# Fitting an antibody to a glutaredoxin, mutant by mutant

A tryptophan sits on a helix of our target, a glutaredoxin family protein from sulfur-oxidizing symbionts. The site around it mixes aromatic rings, cysteines and charged side chains, and the binder facing it is an antibody Fv.

The target sequence: MVRLEFYYREGCHLCESMWHELGDYRSRNNLEFSCIDISRDESLETRYGDMVPVLAHGERVIGNYFLDPELLDAFLVNPD

The starting design: VH: QVQLVQSGGGVVQPGRSLKLSCLASGYSLSKSTMNWVKQRPGRGLEWIGRIIPKYDKLHYNQDFKDRFTISRDKSKNTLYLQMNSLRPEDTAVYYCAREFIVHFEDWGQGTLVTVSS VL: DIQMTQSPSTLSASVGDRVTITCKASENINNDLSWYQQKPGKAPKLLIYGASNLRTGVPSRFSGSGSGTDFTLTISSLQPDDFATYYCGQIYDTTGTFGQGTKVEVK

Co-folded model of the target and the binder:
């Protein structure tokens, strides 16, 4: 089971777009997504405020702004 | 200001069809996932399905998949629910709702459909 | 499909009471749980998203907690405006589901 964080902000159009692009990945049994509104956490705003949407695994950023399926697929091969 | 204004309800006989409308203003319907939700009188909320901007992909609750169709008209900024082969248990208020990430941010006012002889 | 079970189905309370409503998901949904309030003849409205985030304009007496499968909505001091039906819901899965609702009514 691989757990990914999706960092977003309310009203963010790029965030909606990336979330929609993640659709096929969201249906996989081996993936979980936690959707975190960064405006509710001062440290997350500091870390990701200029970068949303951010797809991450722990502290590792897989991508931001736009989904890159090749980078995500490469990550999922070896999520360590 | 985002608003969802619904229309198209009424009284219909069993076996007939009805098309509900949900007009959006204050944003483009084509950029948001849109949902339909059913609520029978005195009952809870029941999700019908959604239409997703990416290729107008559809997800349906299996209980409605055979009789209900979700569509939209981008030029009119309007979401539709086509209901066929209506049954008395389809008597309900129907809501459209705008999805944002993992919640329903905005709801229409609801449209009553009554299916009776 | 992910089943959402609310408790209680009906709750009688007085103004000023602390009210607690629980919601249990049949599978892990992380923090992707929302709470909605509905008054008779009105559309539902969003109160809380992401399990614990208050929607702008919702009074601070409302709070949400929990993650995984177990979630709680709390009203710290019930007001007359809070007599309503409350629903938890998830659309994390490809099929959206709601709890059956909790009616908070006058004692």
């Amino acid at each position: 089971m691989v757990r990914l964080e999706f960092y977003y902000r309310e009203g963010c159009h790029l965030c909606e777009s990336m979330w929609h692009e993640l659709g096929d990945y969201r249906s996989r049994n081996n993936l979980e997504f936690s959707c975190i509104d960064i405006s509710r956490d001062e440290s997350l705003e500091t870390r990701y405020g200029d970068m949303v949407p951010v797809l991450a695994h722990g502290e590792r950023v897989i991508g931001n702004y736009f989904l890159d399926p090749e980078l995500l697929d490469a990550f999922l091969v070896n999520p360590d | 200001q985002v608003q969802l204004v619904q229309s198209g309800g009424g009284v219909v006989q069993p076996g007939r069809s009805l098309k509900l409308s949900c007009l959006a203003s204050g944003y483009s319907l084509s950029k948001s996932t849109m949902n339909w939700v059913k609520q029978r009188p005195g009952r809870g909320l029941e999700w019908i399905g959604r239409i997703i901007p990416k290729y107008d992909k559809l997800h349906y609750n299996q209980d409605f998949k055979d009789r209900f169709t979700i569509s939209r008209d981008k030029s009119k900024n309007t979401l539709y629910l086509q209901m066929n082969s209506l049954r008395p248990e389809d008597t309900a208020v129907y809501y459209c709702a705008r999805e944002f990430i993992v919640h329903f941010e905005d709801w229409g006012q609801g449209t009553l459909v009554t299916v009776s002889s | 499909d992910i089943q959402m079970t609310q408790s209680p189905s009906t709750l009688s309370a007085s103004v000023g009471d602390r009210v607690t409503i629980t919601c249990k998901a049949s599978e892990n949904i992380n923090n992707d749980l929302s709470w909605y309030q509905q008054k008779p003849g009105k559309a539902p409205k969003l109160l809380i998203y992401g399990a614990s985030n208050l929607r702008t304009g919702v009074p601070s007496r409302f709070s949400g907690s929990g993650s995984g499968t177990d979630f709680t909505l709390t009203i710290s001091s019930l007001q007359p405006d809070d007599f309503a039906t409350y629903y938890c819901g998830q659309i994390y899965d490809t099929t959206g589901t709601f709890g059956q609702g909790t009616k908070v009514e006058v004692k």

Structures and outcomes alike come from computer prediction, with nothing measured in a lab. Numbering runs sequentially along each chain, without an antibody numbering scheme. Antibody residues are marked heavy or light, and all others, including that tryptophan, W19, belong to the target. Each mutant is built on and compared with the best design so far, called the baseline.

## 1. What does heavy F100I do?

The modelled interaction gets much weaker. Heavy F100, in the CDR-H3 loop, lays its ring against the target's Y8, E10, G11 and E16, whereas isoleucine only grazes E16. Its neighbours suffer too, as heavy I101 loses C15 and heavy V102 loses W19. A branched side chain probably cannot cover the surface that a broad, flat ring does. The phenylalanine stays.

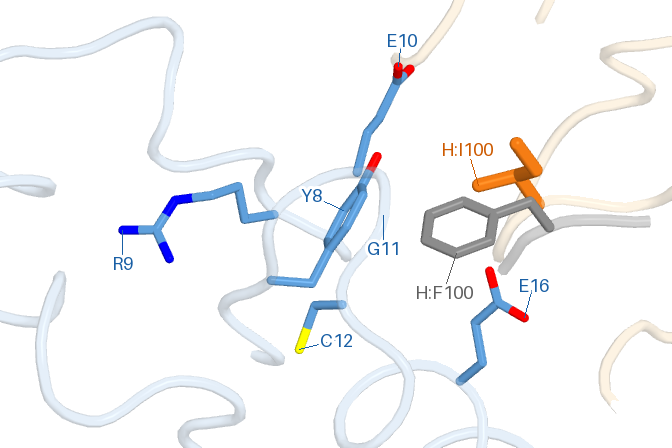
Heavy F100I, with the old side chain in gray, the new one in orange and target residues including Y8, E10 and E16 in blue. Dashes in these pictures mark polar contacts in a single prediction; the discussion ignores those that don't recur across predictions.

## 2. How does heavy R98Y fare?

It ranks about the same, so the baseline holds. At the base of CDR-H3, arginine hardly reaches E16, while tyrosine rests against it and forms a hydrogen bond. However, heavy S32 loses its own bond to E16, and light Y92 its bond to the F33 backbone. The gains and losses may simply cancel.

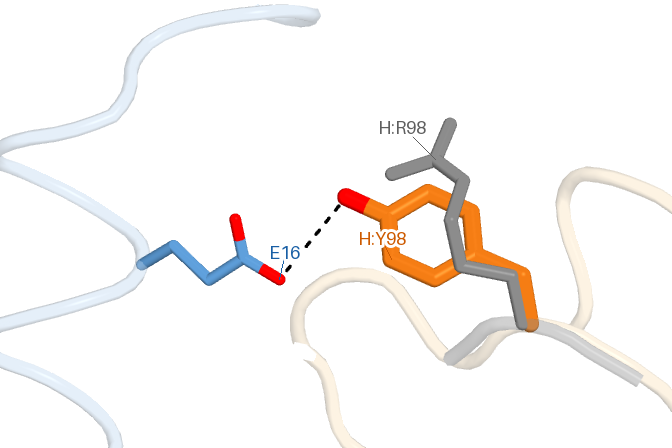
Heavy R98Y beside the target's E16.

## 3. What happens with light N28K?

The modelled interaction is essentially unchanged, and the mutation is left behind. This CDR-L1 asparagine hydrogen bonds to E32. Lysine could in principle pair with that acid, but it finds no lasting partner. Elsewhere, heavy K54 gains a salt bridge to D24 and some heavy chain packing slips. The bond to E32 appears to be replaceable.

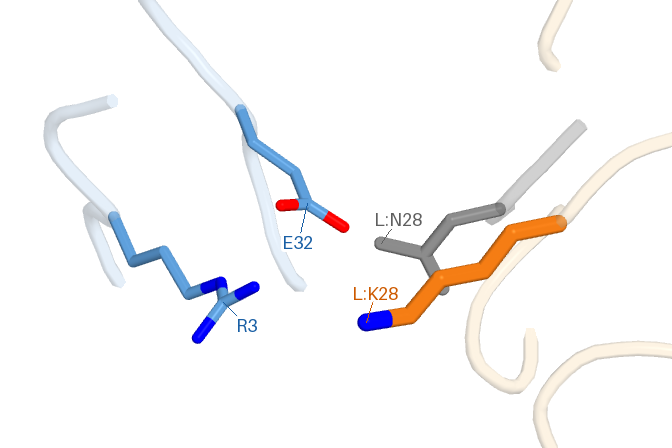
Light N28K with the target's R3 and E32.

## 4. Where does heavy I101T rank?

It ranks far lower. Heavy I101 in CDR-H3 nestles among F6, Y8, C15, W19 and C35, and its backbone hydrogen bonds to W19. With threonine there, the antibody cannot be placed on the target with any certainty. Threonine is branched like isoleucine, but smaller and polar, which probably suits this greasy pocket poorly.

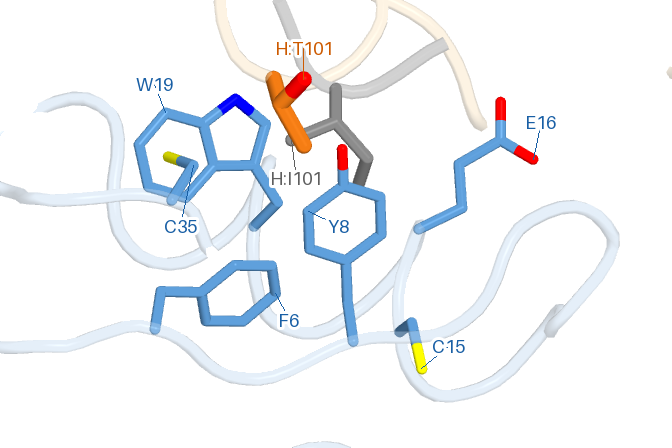
Heavy I101T among the target's F6, Y8, C15, W19 and C35.

## 5. What comes of heavy T33H?

The modelled interaction gets weaker. The CDR-H1 threonine hydrogen bonds to H20, and histidine keeps such a bond while also leaning on the H20 ring. But heavy I52 and heavy P53 both lose touch with H20, and heavy V102 with W19. The larger side chain seems to make its contact at its neighbours' expense.

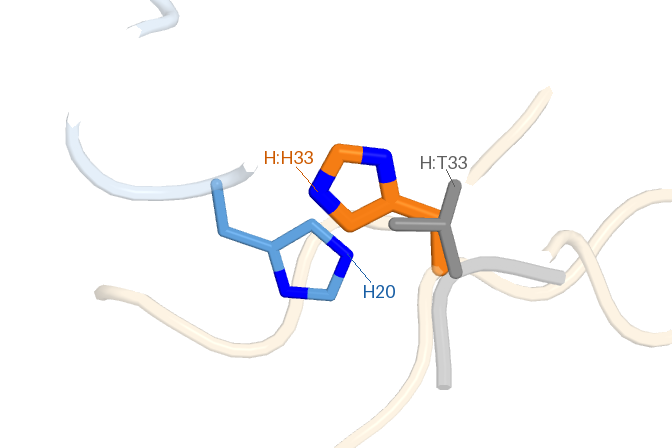
Heavy T33H next to the target's H20.

## 6. What is the effect of heavy I101H?

This mutant ranks far below the baseline. The isoleucine's snug fit among F6, Y8 and W19 gives way to a complex too uncertain to read contacts from. Histidine has plenty of bulk, so size alone is unlikely to be enough. Its flat, polar ring is probably a poor match for a hydrophobic hollow.

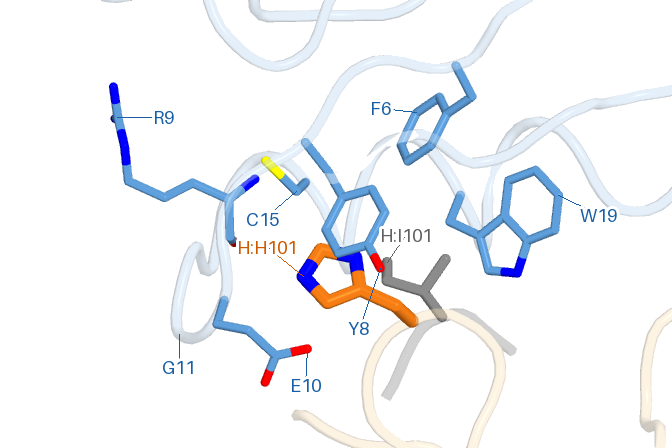
Heavy I101H laid onto the baseline's pose, with target residues including F6, Y8, C15 and W19.

## 7. What do heavy R98Q and light Y49H do together?

They make the modelled interaction much weaker. Glutamine at heavy 98 only skims E16, as arginine does. Light Y49, a framework residue, lies against E10 and D37 and hydrogen bonds to D37 and R40. Histidine bonds to both acids but loses R40, which also parts from light N53. Losing hold of R40 is a plausible cause, though neither mutation is tested alone.

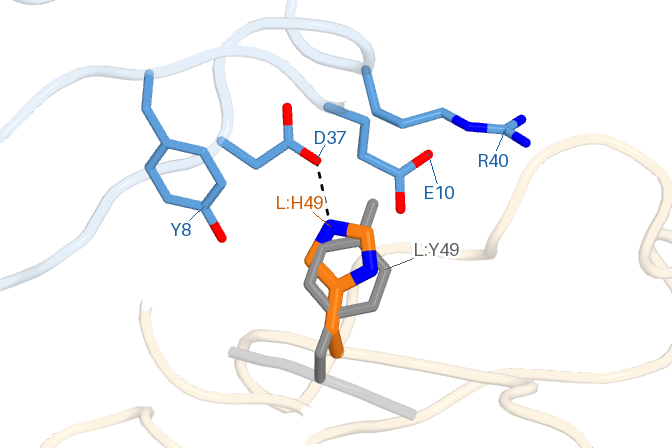
Light Y49H with the target's Y8, E10, D37 and R40.

## 8. How about light Y49W with light N53L?

The pair ranks far lower. Leucine at light 53 in CDR-L2 still rests on R40, but tryptophan at light 49 touches only E10, giving up the tyrosine's hydrogen bonds to D37 and R40. Heavy H103 also loses its bond to E10. Both mutants that replace light Y49 fare badly, which suggests its hydroxyl matters, although each carries a second mutation.

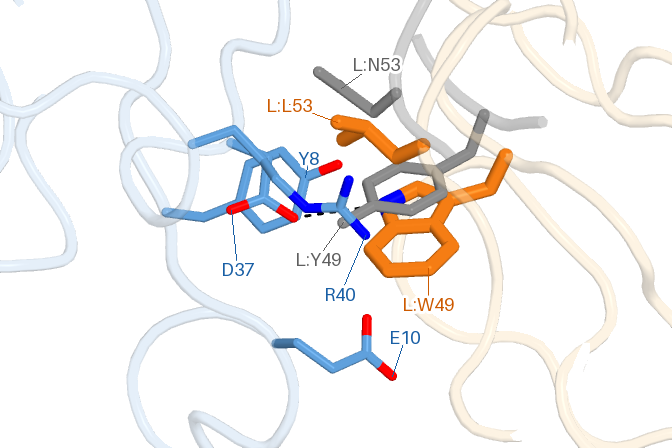
Light Y49W and light N53L near the target's Y8, E10, D37 and R40.

## 9. What does heavy E105Y change?

The modelled interaction weakens. Heavy E105 in CDR-H3 sits close to E10, and like charges ordinarily repel. Tyrosine removes that pairing and settles against E10, while heavy I101 loses contact with C15. On paper this looks like a fair trade, and the contacts do not clearly explain the drop.

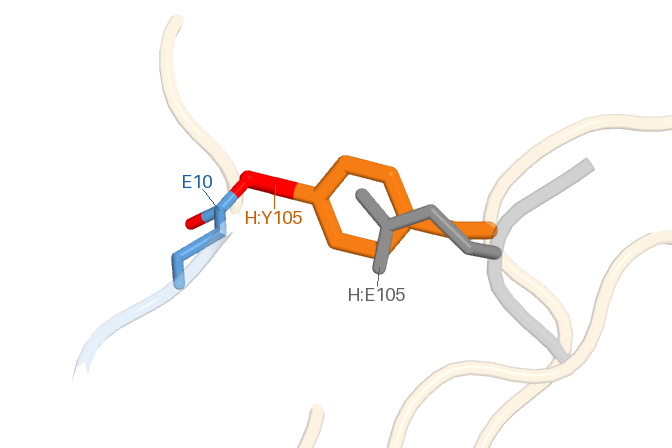
Heavy E105Y beside the target's E10.

## 10. How does heavy F100L compare?

It ranks far lower, leaving the starting design as the baseline. Where phenylalanine spans Y8, E10, G11 and E16, leucine yields no reliable arrangement of the complex. Leucine and isoleucine are both hydrophobic and both fall well short, so this position probably depends on the shape of the aromatic ring.

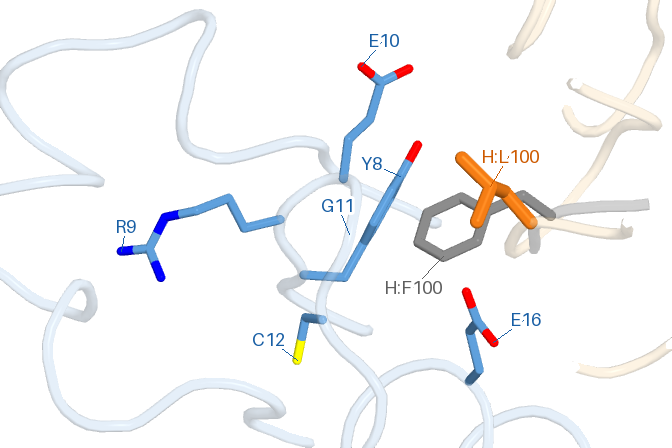
Heavy F100L with target residues including Y8, E10, G11 and E16.

## 11. What follows from light I29L?

The modelled interaction gets stronger, and this mutant becomes the baseline. Neither side chain at this CDR-L1 position keeps contact with the target. Around it, light Y92 gains a backbone hydrogen bond to R26, while light N28 loses its bond to E32 and light N30 its bond to the F33 backbone. The effect is presumably indirect, perhaps a shift in how the loop sits.

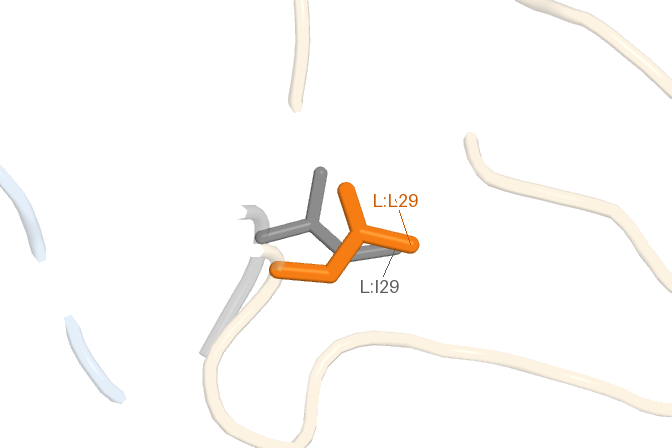
Light I29L, with no target residue close enough to be drawn.

## 12. Where do heavy H103R and light N30V take the design?

The double mutant ranks higher, and both mutations are carried forward. In CDR-H3, histidine's hydrogen bond to E10 becomes an arginine salt bridge, joined by a hydrogen bond to Y8. In CDR-L1, asparagine bonds to R3 and touches S34, whereas valine lies across R3, E32, F33 and S34.

Some contacts go, including the backbone bond from heavy I101 to W19. Still, a positive charge suits the acidic E10, and valine plausibly fits the surface of the strands. Either mutation, or both, could be responsible.

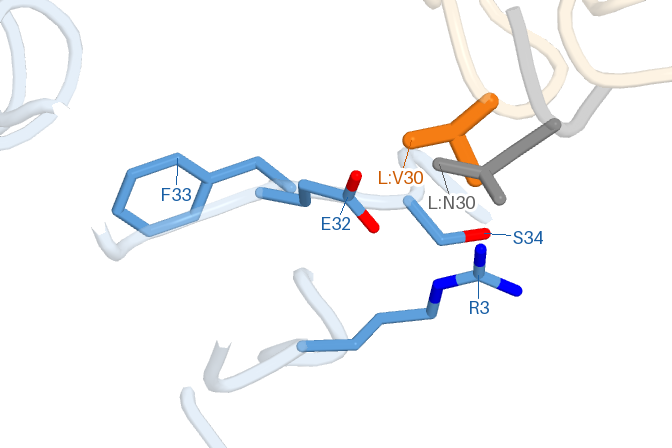
Light N30V against the target's R3, E32, F33 and S34.

## 13. What does light Y92Q do?

The result is a weaker modelled interaction. In the baseline, this CDR-L3 tyrosine presses against W19, R26 and F33 and hydrogen bonds to the F33 backbone. Glutamine holds on to none of them. It can form hydrogen bonds, but apparently lacks the reach and rigid surface to bridge helix and strand.

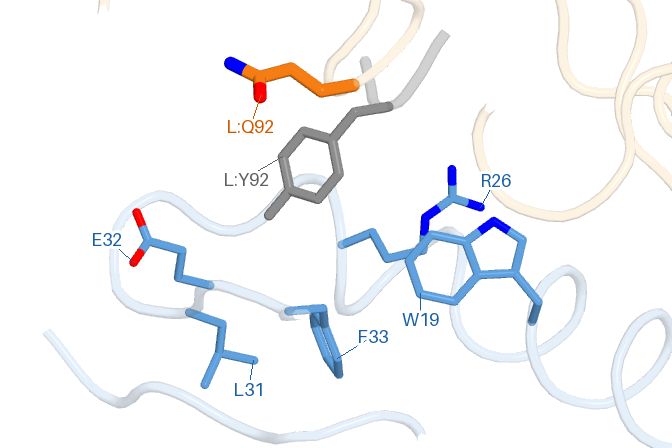
Light Y92Q with target residues including W19, R26 and F33.

## 14. How does heavy T33Y turn out?

It ranks lower than the baseline. Like threonine, tyrosine touches H20, though its hydrogen bond goes to that residue's backbone. Farther off, light Y92 loses W19 and light N31 loses its bond to the C35 backbone. As with histidine, a ring at this position seems to disturb the fit elsewhere.

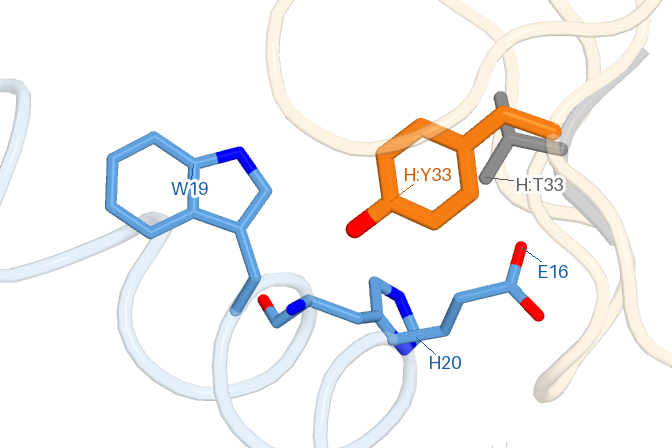
Heavy T33Y near the target's E16, W19 and H20.

## 15. What happens with light D32N?

The modelled interaction strengthens, and the mutation joins the baseline. The CDR-L1 aspartate touches C35 and hydrogen bonds to its backbone, while asparagine bonds to the F33 backbone instead. An amide can donate a hydrogen bond as well as accept one, and is less costly to bury than a charge, which may suit this strand. Some packing on C35 and F33 disappears, so the contacts alone do not account for the gain.

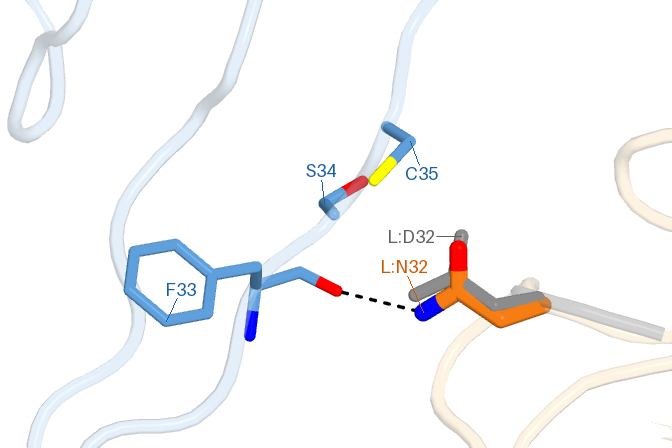
Light D32N alongside the target's F33, S34 and C35.

## 16. Where does heavy I101D land?

It lands far lower in the ranking. Isoleucine in the baseline still sits among F6, Y8, W19 and C35, and with aspartate no dependable placement emerges. Burying a charge among those side chains is likely to be costly. Threonine, histidine and aspartate all point to a pocket that needs a nonpolar occupant.

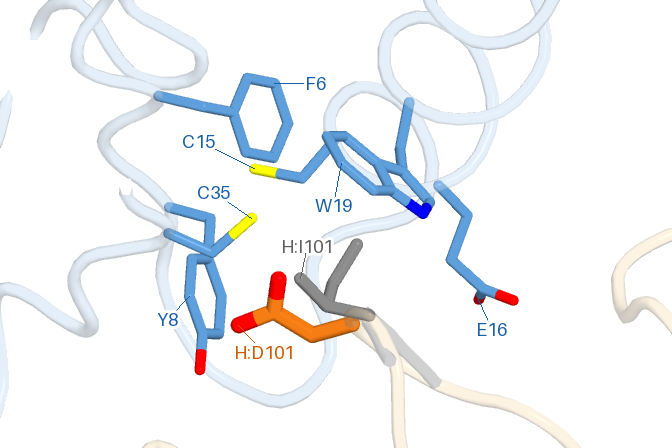
Heavy I101D laid onto the baseline's pose, with target residues including F6, Y8, W19 and C35.

## 17. What is the effect of light D93S?

The ranking hardly moves, and the aspartate stays. Light D93 in CDR-L3 forms a salt bridge with R26, which serine merely brushes. The bridge seems to contribute little, perhaps because water serves these charges nearly as well as they serve each other.

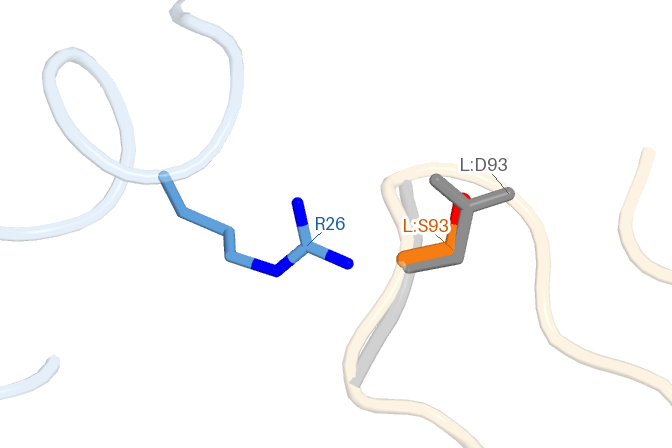
Light D93S beside the target's R26.

## 18. How does heavy T33L fare?

The modelled interaction stays about level, so the baseline is kept. Leucine gives up threonine's hydrogen bond and packing with H20 and makes only glancing contact with E16. Histidine and tyrosine both retain H20 yet rank lower, so avoiding a rigid ring here may matter more than touching H20.

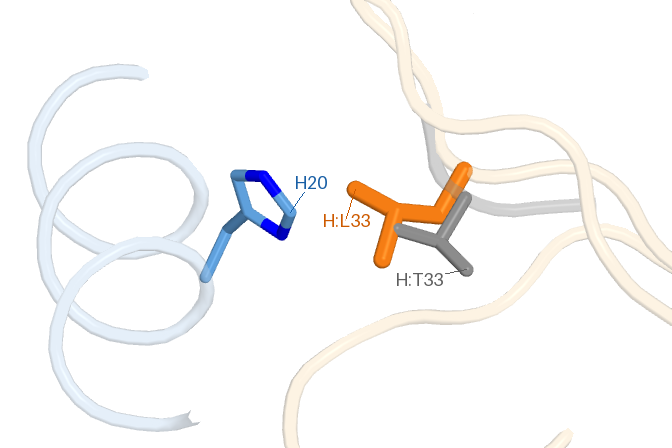
Heavy T33L with the target's H20.

## The design that comes out on top

The best design carries heavy H103R together with light I29L, light N30V and light D32N. It ranks far higher than the start, and its interface is predicted with confidence.

Its sequence: VH: QVQLVQSGGGVVQPGRSLKLSCLASGYSLSKSTMNWVKQRPGRGLEWIGRIIPKYDKLHYNQDFKDRFTISRDKSKNTLYLQMNSLRPEDTAVYYCAREFIVRFEDWGQGTLVTVSS VL: DIQMTQSPSTLSASVGDRVTITCKASENLVNNLSWYQQKPGKAPKLLIYGASNLRTGVPSRFSGSGSGTDFTLTISSLQPDDFATYYCGQIYDTTGTFGQGTKVEVK

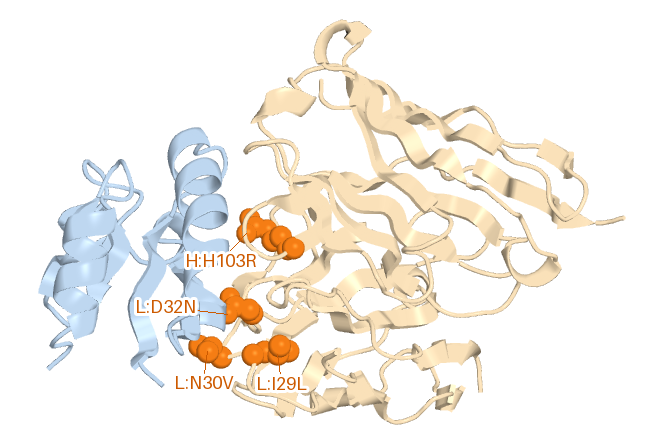
The whole final complex, with the target in pale blue, the antibody in pale orange and the side chains that differ from the start as orange spheres.

## What this target wants from a binder

The predictions favor a hydrophobic centre supplied by CDR-H3: an aromatic ring at heavy 100 over Y8, E10 and E16, and isoleucine at heavy 101 among F6, Y8, W19 and C35. They also favor tyrosine at light 92, against W19 and R26, and probably tyrosine at light 49, bonding to D37 and R40.

Along the target's strands, the predicted preference is for neutral asparagine over aspartate at light 32, with leucine in a supporting role at light 29. Valine at light 30 and an arginine at heavy 103 facing E10 are favored as a pair.

The predictions argue against polar or charged residues at heavy 101, aliphatic ones at heavy 100, rings at heavy 33 and tyrosine at heavy 105. Light 28 and light 93 look more forgiving, and a new contact anywhere is best judged alongside the ones it displaces.